# Changing a minibinder against a Bacillota phosphohistidine phosphatase

The surface this binder covered lay mostly near the C-terminus of its target, a phosphohistidine phosphatase from Bacillota: an exposed strand, flanked by loops and a hydrophobic patch on the helices. The 63-residue minibinder laid one of its own strands alongside and brought its helices around it. Every structure and every effect on binding was a computational prediction, not an experimental measurement.

The target sequence: MELVLLRHAKAEECPPWISDEERNLTPKGRKKAQAAAKGLVKFLHDVDQLEIWSSHALRSVQTAQILAANFGGMEVKEYRYIYTGRLEEVMKELRQMRADAVVVVVGHEPHLGVWAKQLAGVTLPFKKCAAAGFKIDFEEELNIKLEWFASSKILAKLGEE

The starting binder: MIEELKSLEEFLEELEKSGDSTIIILNEESFKKFAEKNYGSPEKYEEALEYFESKGIDVYVYN

The predicted pose of the binder on its target:
Amino acid sequence: MELVLLRHAKAEECPPWISDEERNLTPKGRKKAQAAAKGLVKFLHDVDQLEIWSSHALRSVQTAQILAANFGGMEVKEYRYIYTGRLEEVMKELRQMRADAVVVVVGHEPHLGVWAKQLAGVTLPFKKCAAAGFKIDFEEELNIKLEWFASSKILAKLGEE
Amino acid sequence: MIEELKSLEEFLEELEKSGDSTIIILNEESFKKFAEKNYGSPEKYEEALEYFESKGIDVYVYN
């Protein structure tokens, strides 16, 4: 199966009395998320089994919803474990997926950087709307390889006509 | 074409310092899959590279 890690787009700062989880995407962040989503659609082209998972934080859900709309309006699944950085719980969910599945996980730094190091031994610069693809084999031994990494700028370029 | 391969880690450090990158990173297997899916053969390297070049994207391929 393939795992795509995507960092959420830029969110607004909130006053101290508003929880971190309630921060909205900025207008510029939404525009960049749209451009990155178009690139991902073209790059991941013809995926038979695609799922989009997100942390429950609003900025992550909003990014995932933009992506879902670009893939034809699929459901976004929310997992608290993506927000809290519980990779082992995310991996339990991924093990249930078909061998030909692609799962896009929209999440947060520093968790995505830590996860890339734990999964494939690589240090990746997950700036907002950057993405990395991993091949995961759950067969006899867990085998995980980094397949690709793209900044938000690269994703936007992939999406241009 | 990439003239000389750097270690992935060295390349990623340079990428982070630049702050603005036009380079996509792919392993050999995923690059061949891209070529096969879009051009009918995993050996269609030139066509795959020209695709990325046409979008202003440089390609770094690693093992």
């Amino acid at each position: 199966m393939e795992l795509v890690l995507l960092r959420h787009a830029k969110a607004e700062e909130c006053p101290p009395w508003i929880s971190d989880e309630e921060r909205n995407l900025t207008p510029k962040g939404r525009k960049k998320a749209q451009a990155a989503a178009k690139g991902l659609v073209k790059f991941l082209h013809d995926v038979d089994q695609l799922e989009i998972w997100s942390s429950h934080a609003l900025r992550s859900v909003q990014t995932a919803q933009i992506l879902a709309a670009n893939f034809g309006g699929m459901e976004v699944k929310e997992y608290r474990y993506i927000y809290t950085g519980r990779l082992e719980e995310v991996m339990k969910e991924l093990r249930q997926m078909r061998a030909d599945a692609v799962v896009v996980v929209v999440g947060h730094e520093p968790h995505l950087g830590v996860w890339a190091k734990q999964l494939a031994g690589v240090t990746l610069p997950f700036k907002k709307c950057a993405a990395a693809g991993f091949k995961i084999d759950f067969e006899e031994e867990l085998n995980i390889k980094l397949e690709w990494f793209a900044s938000s700028k690269i994703l936007a370029k992939l999406g241009e006509e | 074409m990439i003239e000389e391969l750097k270690s992935l880690e060295e390349f990623l450090e340079e990428l982070e310092k630049s702050g603005d990158s036009t380079i996509i990173i792919l392993n050999e297997e995923s690059f061949k899959k891209f070529a096969e899916k879009n051009y009918g053969s995993p050996e269609k390297y030139e066509e795959a590279l020209e695709y990325f070049e046409s979008k202003g994207i440089d390609v770094y391929v690693y093992n």

## E9L and K55A

We began with binder Glu9, which grazed target Gly121, and binder Lys55, which hydrogen-bonded to the backbone of target Glu160 near the like-charged Lys42. The mutant ranked far lower than the start. It could not be placed reliably on the target, so there were no contacts to explain why.

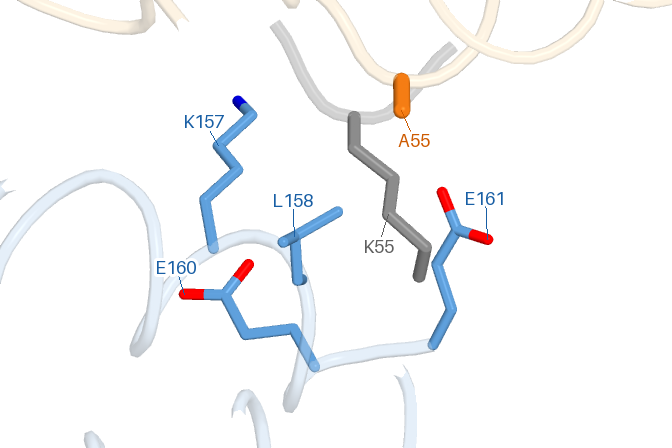
K55A near target Lys157, Leu158, Glu160 and Glu161, with the old side chain gray, the new one orange and target residues blue. These views use one predicted model apiece and draw its polar contacts as dashes; a bond that most other predictions lack is treated as absent in the text.

## G19A and K33I

Binder Gly19 had no lasting partner, while Lys33 sat near another positive charge, target Lys135. Predicted binding was reduced. Ala19 brushed target Lys127, and Ile33 made no consistent contact. Removing an apparent repulsion was not enough; perhaps the loop needed glycine's flexibility, or the helix surface preferred lysine.

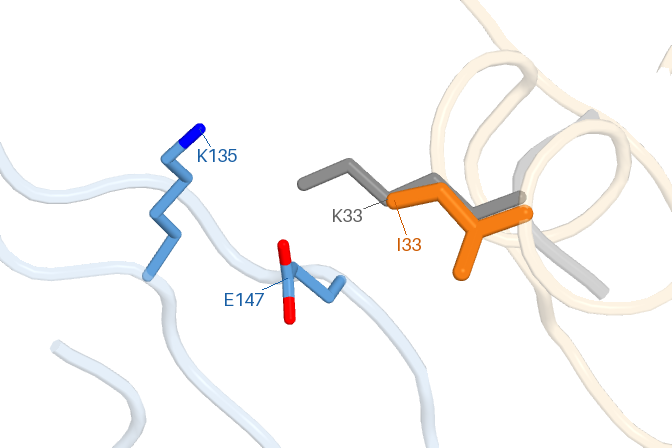
K33I with target Lys135 and Glu147.

## L15I and F34Y

In the starting binder, Leu15 had no regular contact and Phe34 rested against target Phe43. This mutant was expected to be a weaker binder. Ile15 just reached target Pro125 and Tyr34 still met Phe43, but binder Leu26 lost target Trp148, and Ser30 lost its hydrogen bond to target Glu147. Either change may have disturbed the neighboring fit.

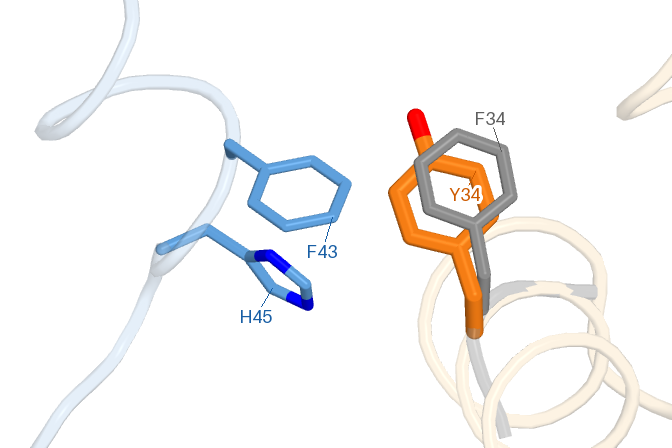
F34Y with target Phe43 and His45.

## I24Q and Y62L

Binder Ile24 nestled among target Phe43, Ala150 and Ile154. Tyr62 lay against target Leu146 and hydrogen-bonded to its backbone. Together the changes were predicted to weaken binding. Gln24 gained a hydrogen bond to the target Phe149 backbone but kept only Ile154 of its old partners, while Leu62, lacking a hydroxyl, kept only the nonpolar contact. A polar amide probably suited that greasy patch poorly, though either change could have been responsible.

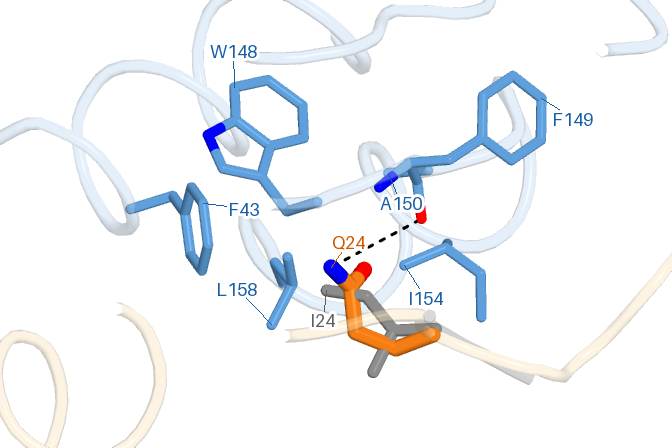
I24Q among target Phe43, Trp148, Phe149, Ala150, Ile154 and Leu158.

## L8V and S30N

Binder Leu8 lightly touched target Val122 and Leu146, and Ser30 sat against target Glu147, hydrogen-bonding to its backbone. The mutant ranked lower. Val8 reached only Val122, and Asn30 skimmed several residues without the bond, suggesting that the smaller serine fitted better beside the strand.

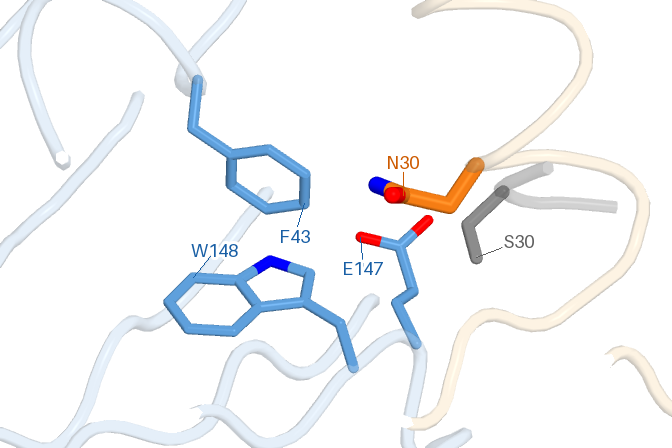
S30N with target Phe43, Glu147 and Trp148.

## S21D and I25V

Binder Ser21 made glancing contact with target Ser151, Lys153 and Ile154, while Ile25 paired backbones with target Phe149 and leaned on it. Predicted binding was improved, and both changes were carried forward in the best design so far. Asp21 settled against Lys153, formed a salt bridge with it and made a backbone hydrogen bond to Ser151. Val25 kept isoleucine's contacts. The charge pair was the likelier explanation, although neither change was tested alone.

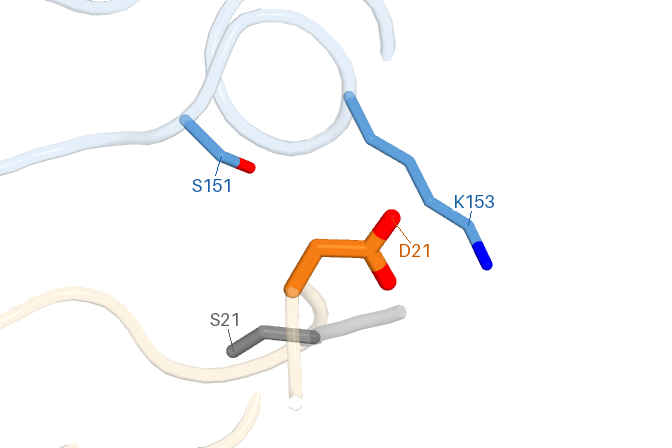
S21D with target Ser151 and Lys153.

## D21S and K55V

The next mutant replaced binder Asp21, the partner of target Lys153, along with Lys55, which hydrogen-bonded to target Lys157 and Glu160. It was predicted to bind far worse than the best design so far. Ser21 stayed against Lys153 but could not form the salt bridge, and Val55 kept the backbone bond to Lys157 while losing Glu160. Both losses plausibly mattered.

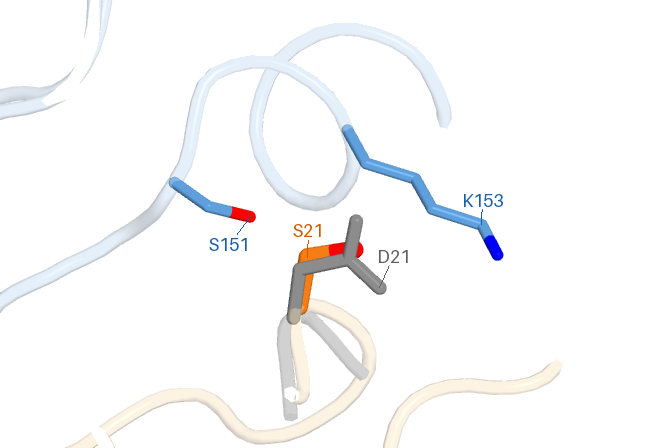
D21S with target Ser151 and Lys153.

## D21N and L26F

Here the salt-bridging binder Asp21 became its neutral amide, and Leu26, which contacted target Phe43, became aromatic. Predicted binding was greatly reduced. Asn21 only skimmed its neighbors. Phe26 added target Trp148, but binder Val25 stopped leaning on target Phe149. The missing charge, or a bulky ring shifting the strand, could have accounted for it.

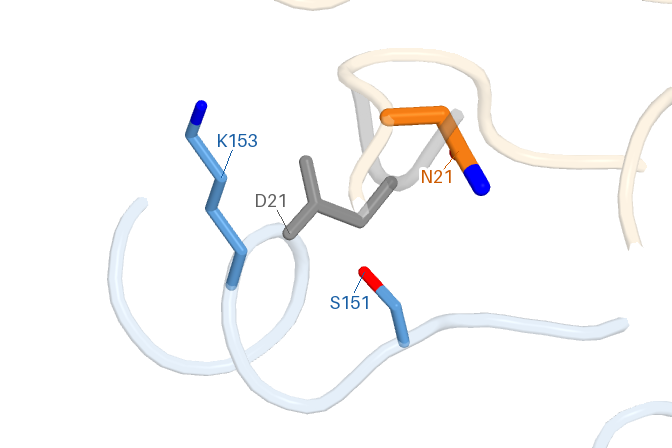
D21N with target Ser151 and Lys153.

## L12I and I23M

Binder Leu12 covered target Val122 and Leu124, and Ile23 grazed target Phe149 and Ile154. This mutant ranked much lower. Ile12 held only Leu124, Met23 merely brushed Ile154, and binder Asp21 lost its bond to target Ser151. Side-chain shape seemed to matter here, since both replacements were still hydrophobic.

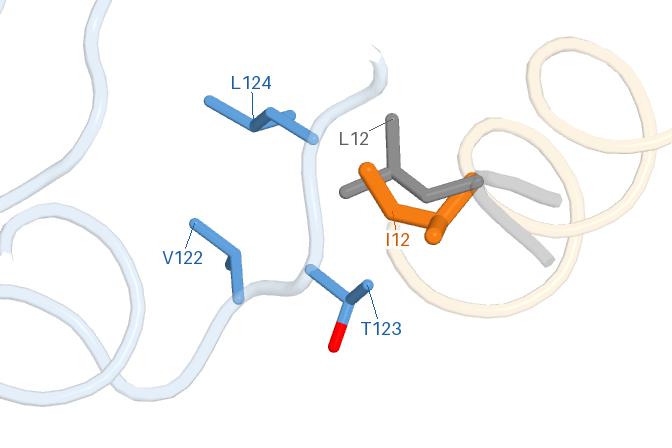
L12I with target Val122, Thr123 and Leu124.

## S30P and F34Y

Both changes fell in the binder's second helix, where Ser30 hydrogen-bonded to target Glu147 and Phe34 met target Phe43. They were predicted to weaken binding greatly. Pro30 still touched Glu147 but lost the bond, Tyr34 had no stable contact, and binder Lys37 lost its bond to target His45. Proline, which lacks a backbone NH, may have distorted the helix, though Tyr34 had also appeared in an earlier lower-ranking mutant.

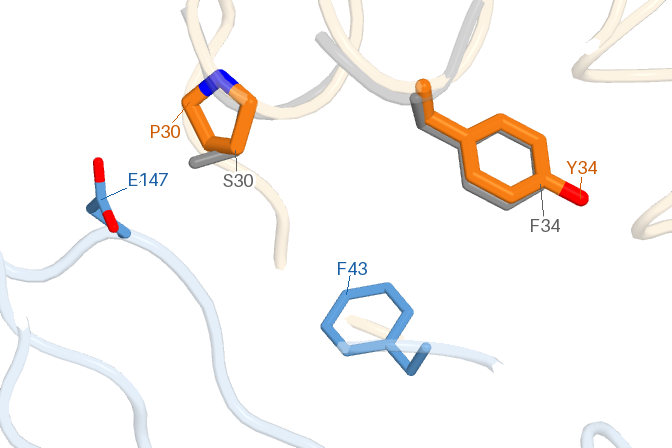
S30P and F34Y with target Phe43 and Glu147.

## K37A and F52D

Binder Lys37 lay against target His45 and hydrogen-bonded to its backbone, while Phe52 contacted target Leu158. The mutant was expected to be a much weaker binder. Ala37 kept the contact without the bond, Asp52 found no lasting partner, and binder Lys55 let go of target Glu160. Putting a charge where a ring had met leucine was probably costly.

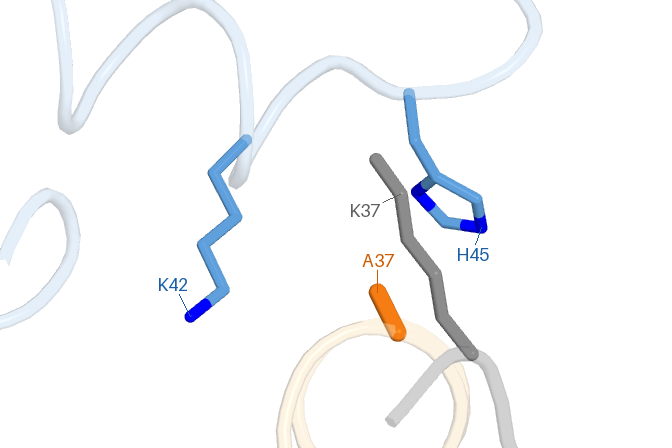
K37A near target Lys42 and His45, with the old binder laid onto the new pose.

## L12A and K33D

In the best design so far, binder Leu12 covered target Val122 and Leu124, and Lys33, though near target Lys135, formed salt bridges with target Glu2 and Glu147. Predicted binding fell sharply. Ala12 only brushed target Thr123, and Asp33 had no consistent partner. Alanine was presumably too short, and the reversed charge could not pair with glutamates.

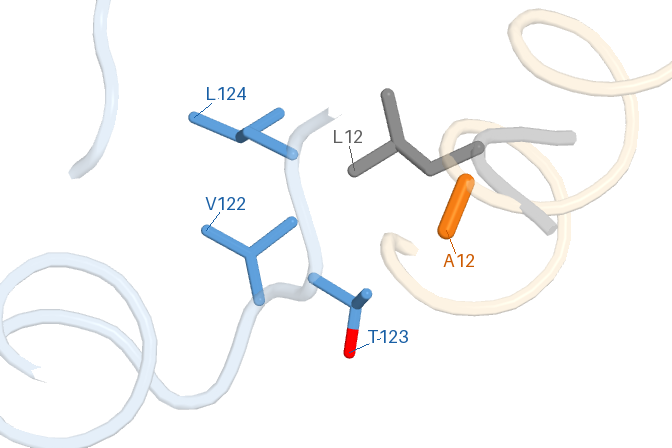
L12A with target Val122, Thr123 and Leu124.

## L8A and L15M

Binder Leu8 grazed target Val122 and Leu146, and Leu15 by now rested on target Phe149. The mutant ranked far lower. Neither new residue held a contact, and binder Val25 lost its side-chain contact with Phe149, although Leu12 gained one. The leucines may have helped seat the first helix beside the strand.

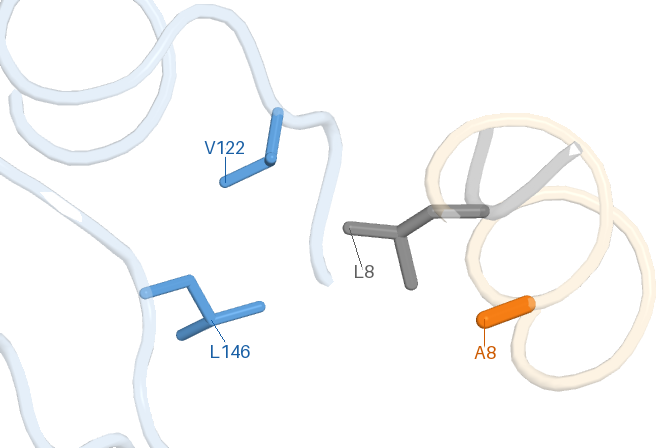
L8A with target Val122 and Leu146.

## L12A and T22Y

Binder Leu12, over target Val122 and Leu124, was shortened again, this time alongside a change at Thr22, which skimmed target Lys153 and Ile154. This mutant was predicted to bind much worse. Ala12 just reached target Thr123, and Tyr22 only brushed Ile154. Binder Leu8 and Phe11 took over the vacated contacts, apparently without compensating. The common thread pointed to Leu12, without isolating it.

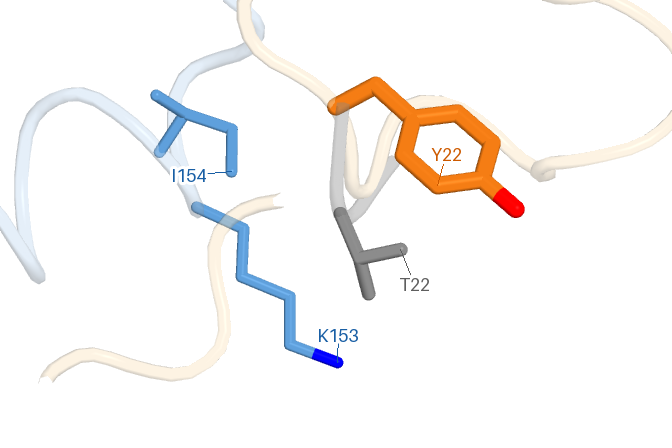
T22Y with target Lys153 and Ile154.

## N27S and E29D

Binder Asn27 paired backbones with target Glu147 and lay against it, while Glu29 had no regular partner. The changes were predicted to strengthen binding, and both joined the best design so far. Ser27 kept the pairing and added hydrogen bonds to Glu147's backbone and side chain. Asp29 sat near that same negative charge, so serine's well-placed hydroxyl seemed the likelier source of the gain.

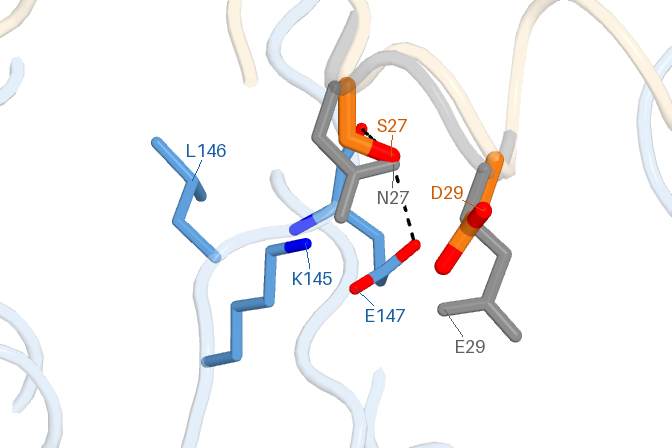
N27S and E29D with target Lys145, Leu146 and Glu147.

## D21L and F52V

Binder Asp21 was salt-bridged to target Lys153, and Phe52 rested against target Leu158. Their replacements ranked far lower, and no trustworthy arrangement of the complex emerged. Losing the charge pair and shrinking a hydrophobic contact were plausible causes, but no contacts were available to check.

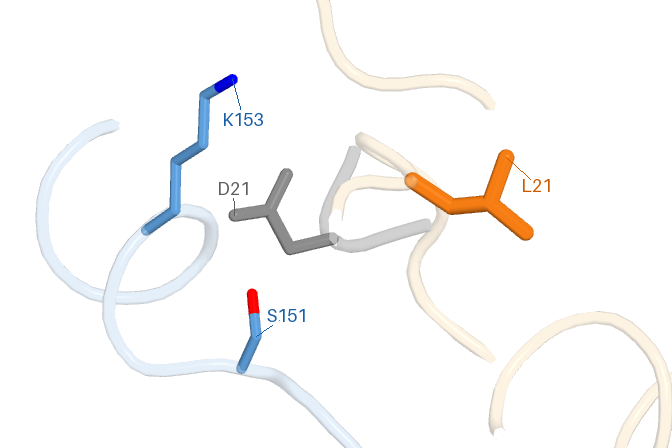
D21L with target Ser151 and Lys153.

## What the target wanted

The best design overall carried S21D, I25V, N27S and E29D. It ranked far higher than the start, with a confidently modelled interface.

The final binder: MIEELKSLEEFLEELEKSGDDTIIVLSEDSFKKFAEKNYGSPEKYEEALEYFESKGIDVYVYN

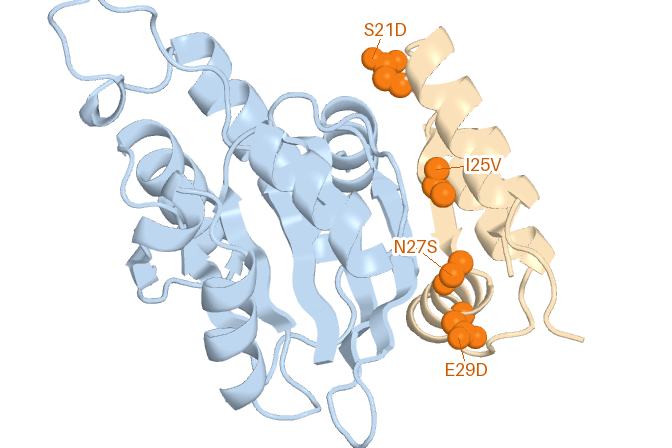
The final complex, with the target pale blue, the binder pale orange and side chains differing from the start as orange spheres.

The predictions favored a binder strand paired with target Glu147 and Phe149 through Ser27, with its small hydroxyl, and the β-branched Val25. Around it they favored hydrophobic cover: binder Leu12 on target Val122 and Leu124, Leu15 on Phe149, Ile24, Leu26 and Phe34 on Phe43, and Tyr51, Phe52 and Ile57 on Leu158.

At the edges, they favored an acidic binder residue 21 facing target Lys153, a small Ser30 beside Glu147, Lys37 against His45, and Lys55 and Tyr62 reaching the backbone of target Glu160 and Leu146.

Because changes came in pairs, the warnings were inferences. The predictions argued against neutralizing binder Asp21, replacing Lys33 or Lys55, shortening or reshaping the first helix's leucines, placing proline at 30, and bringing polar groups to positions 24, 34 or 52.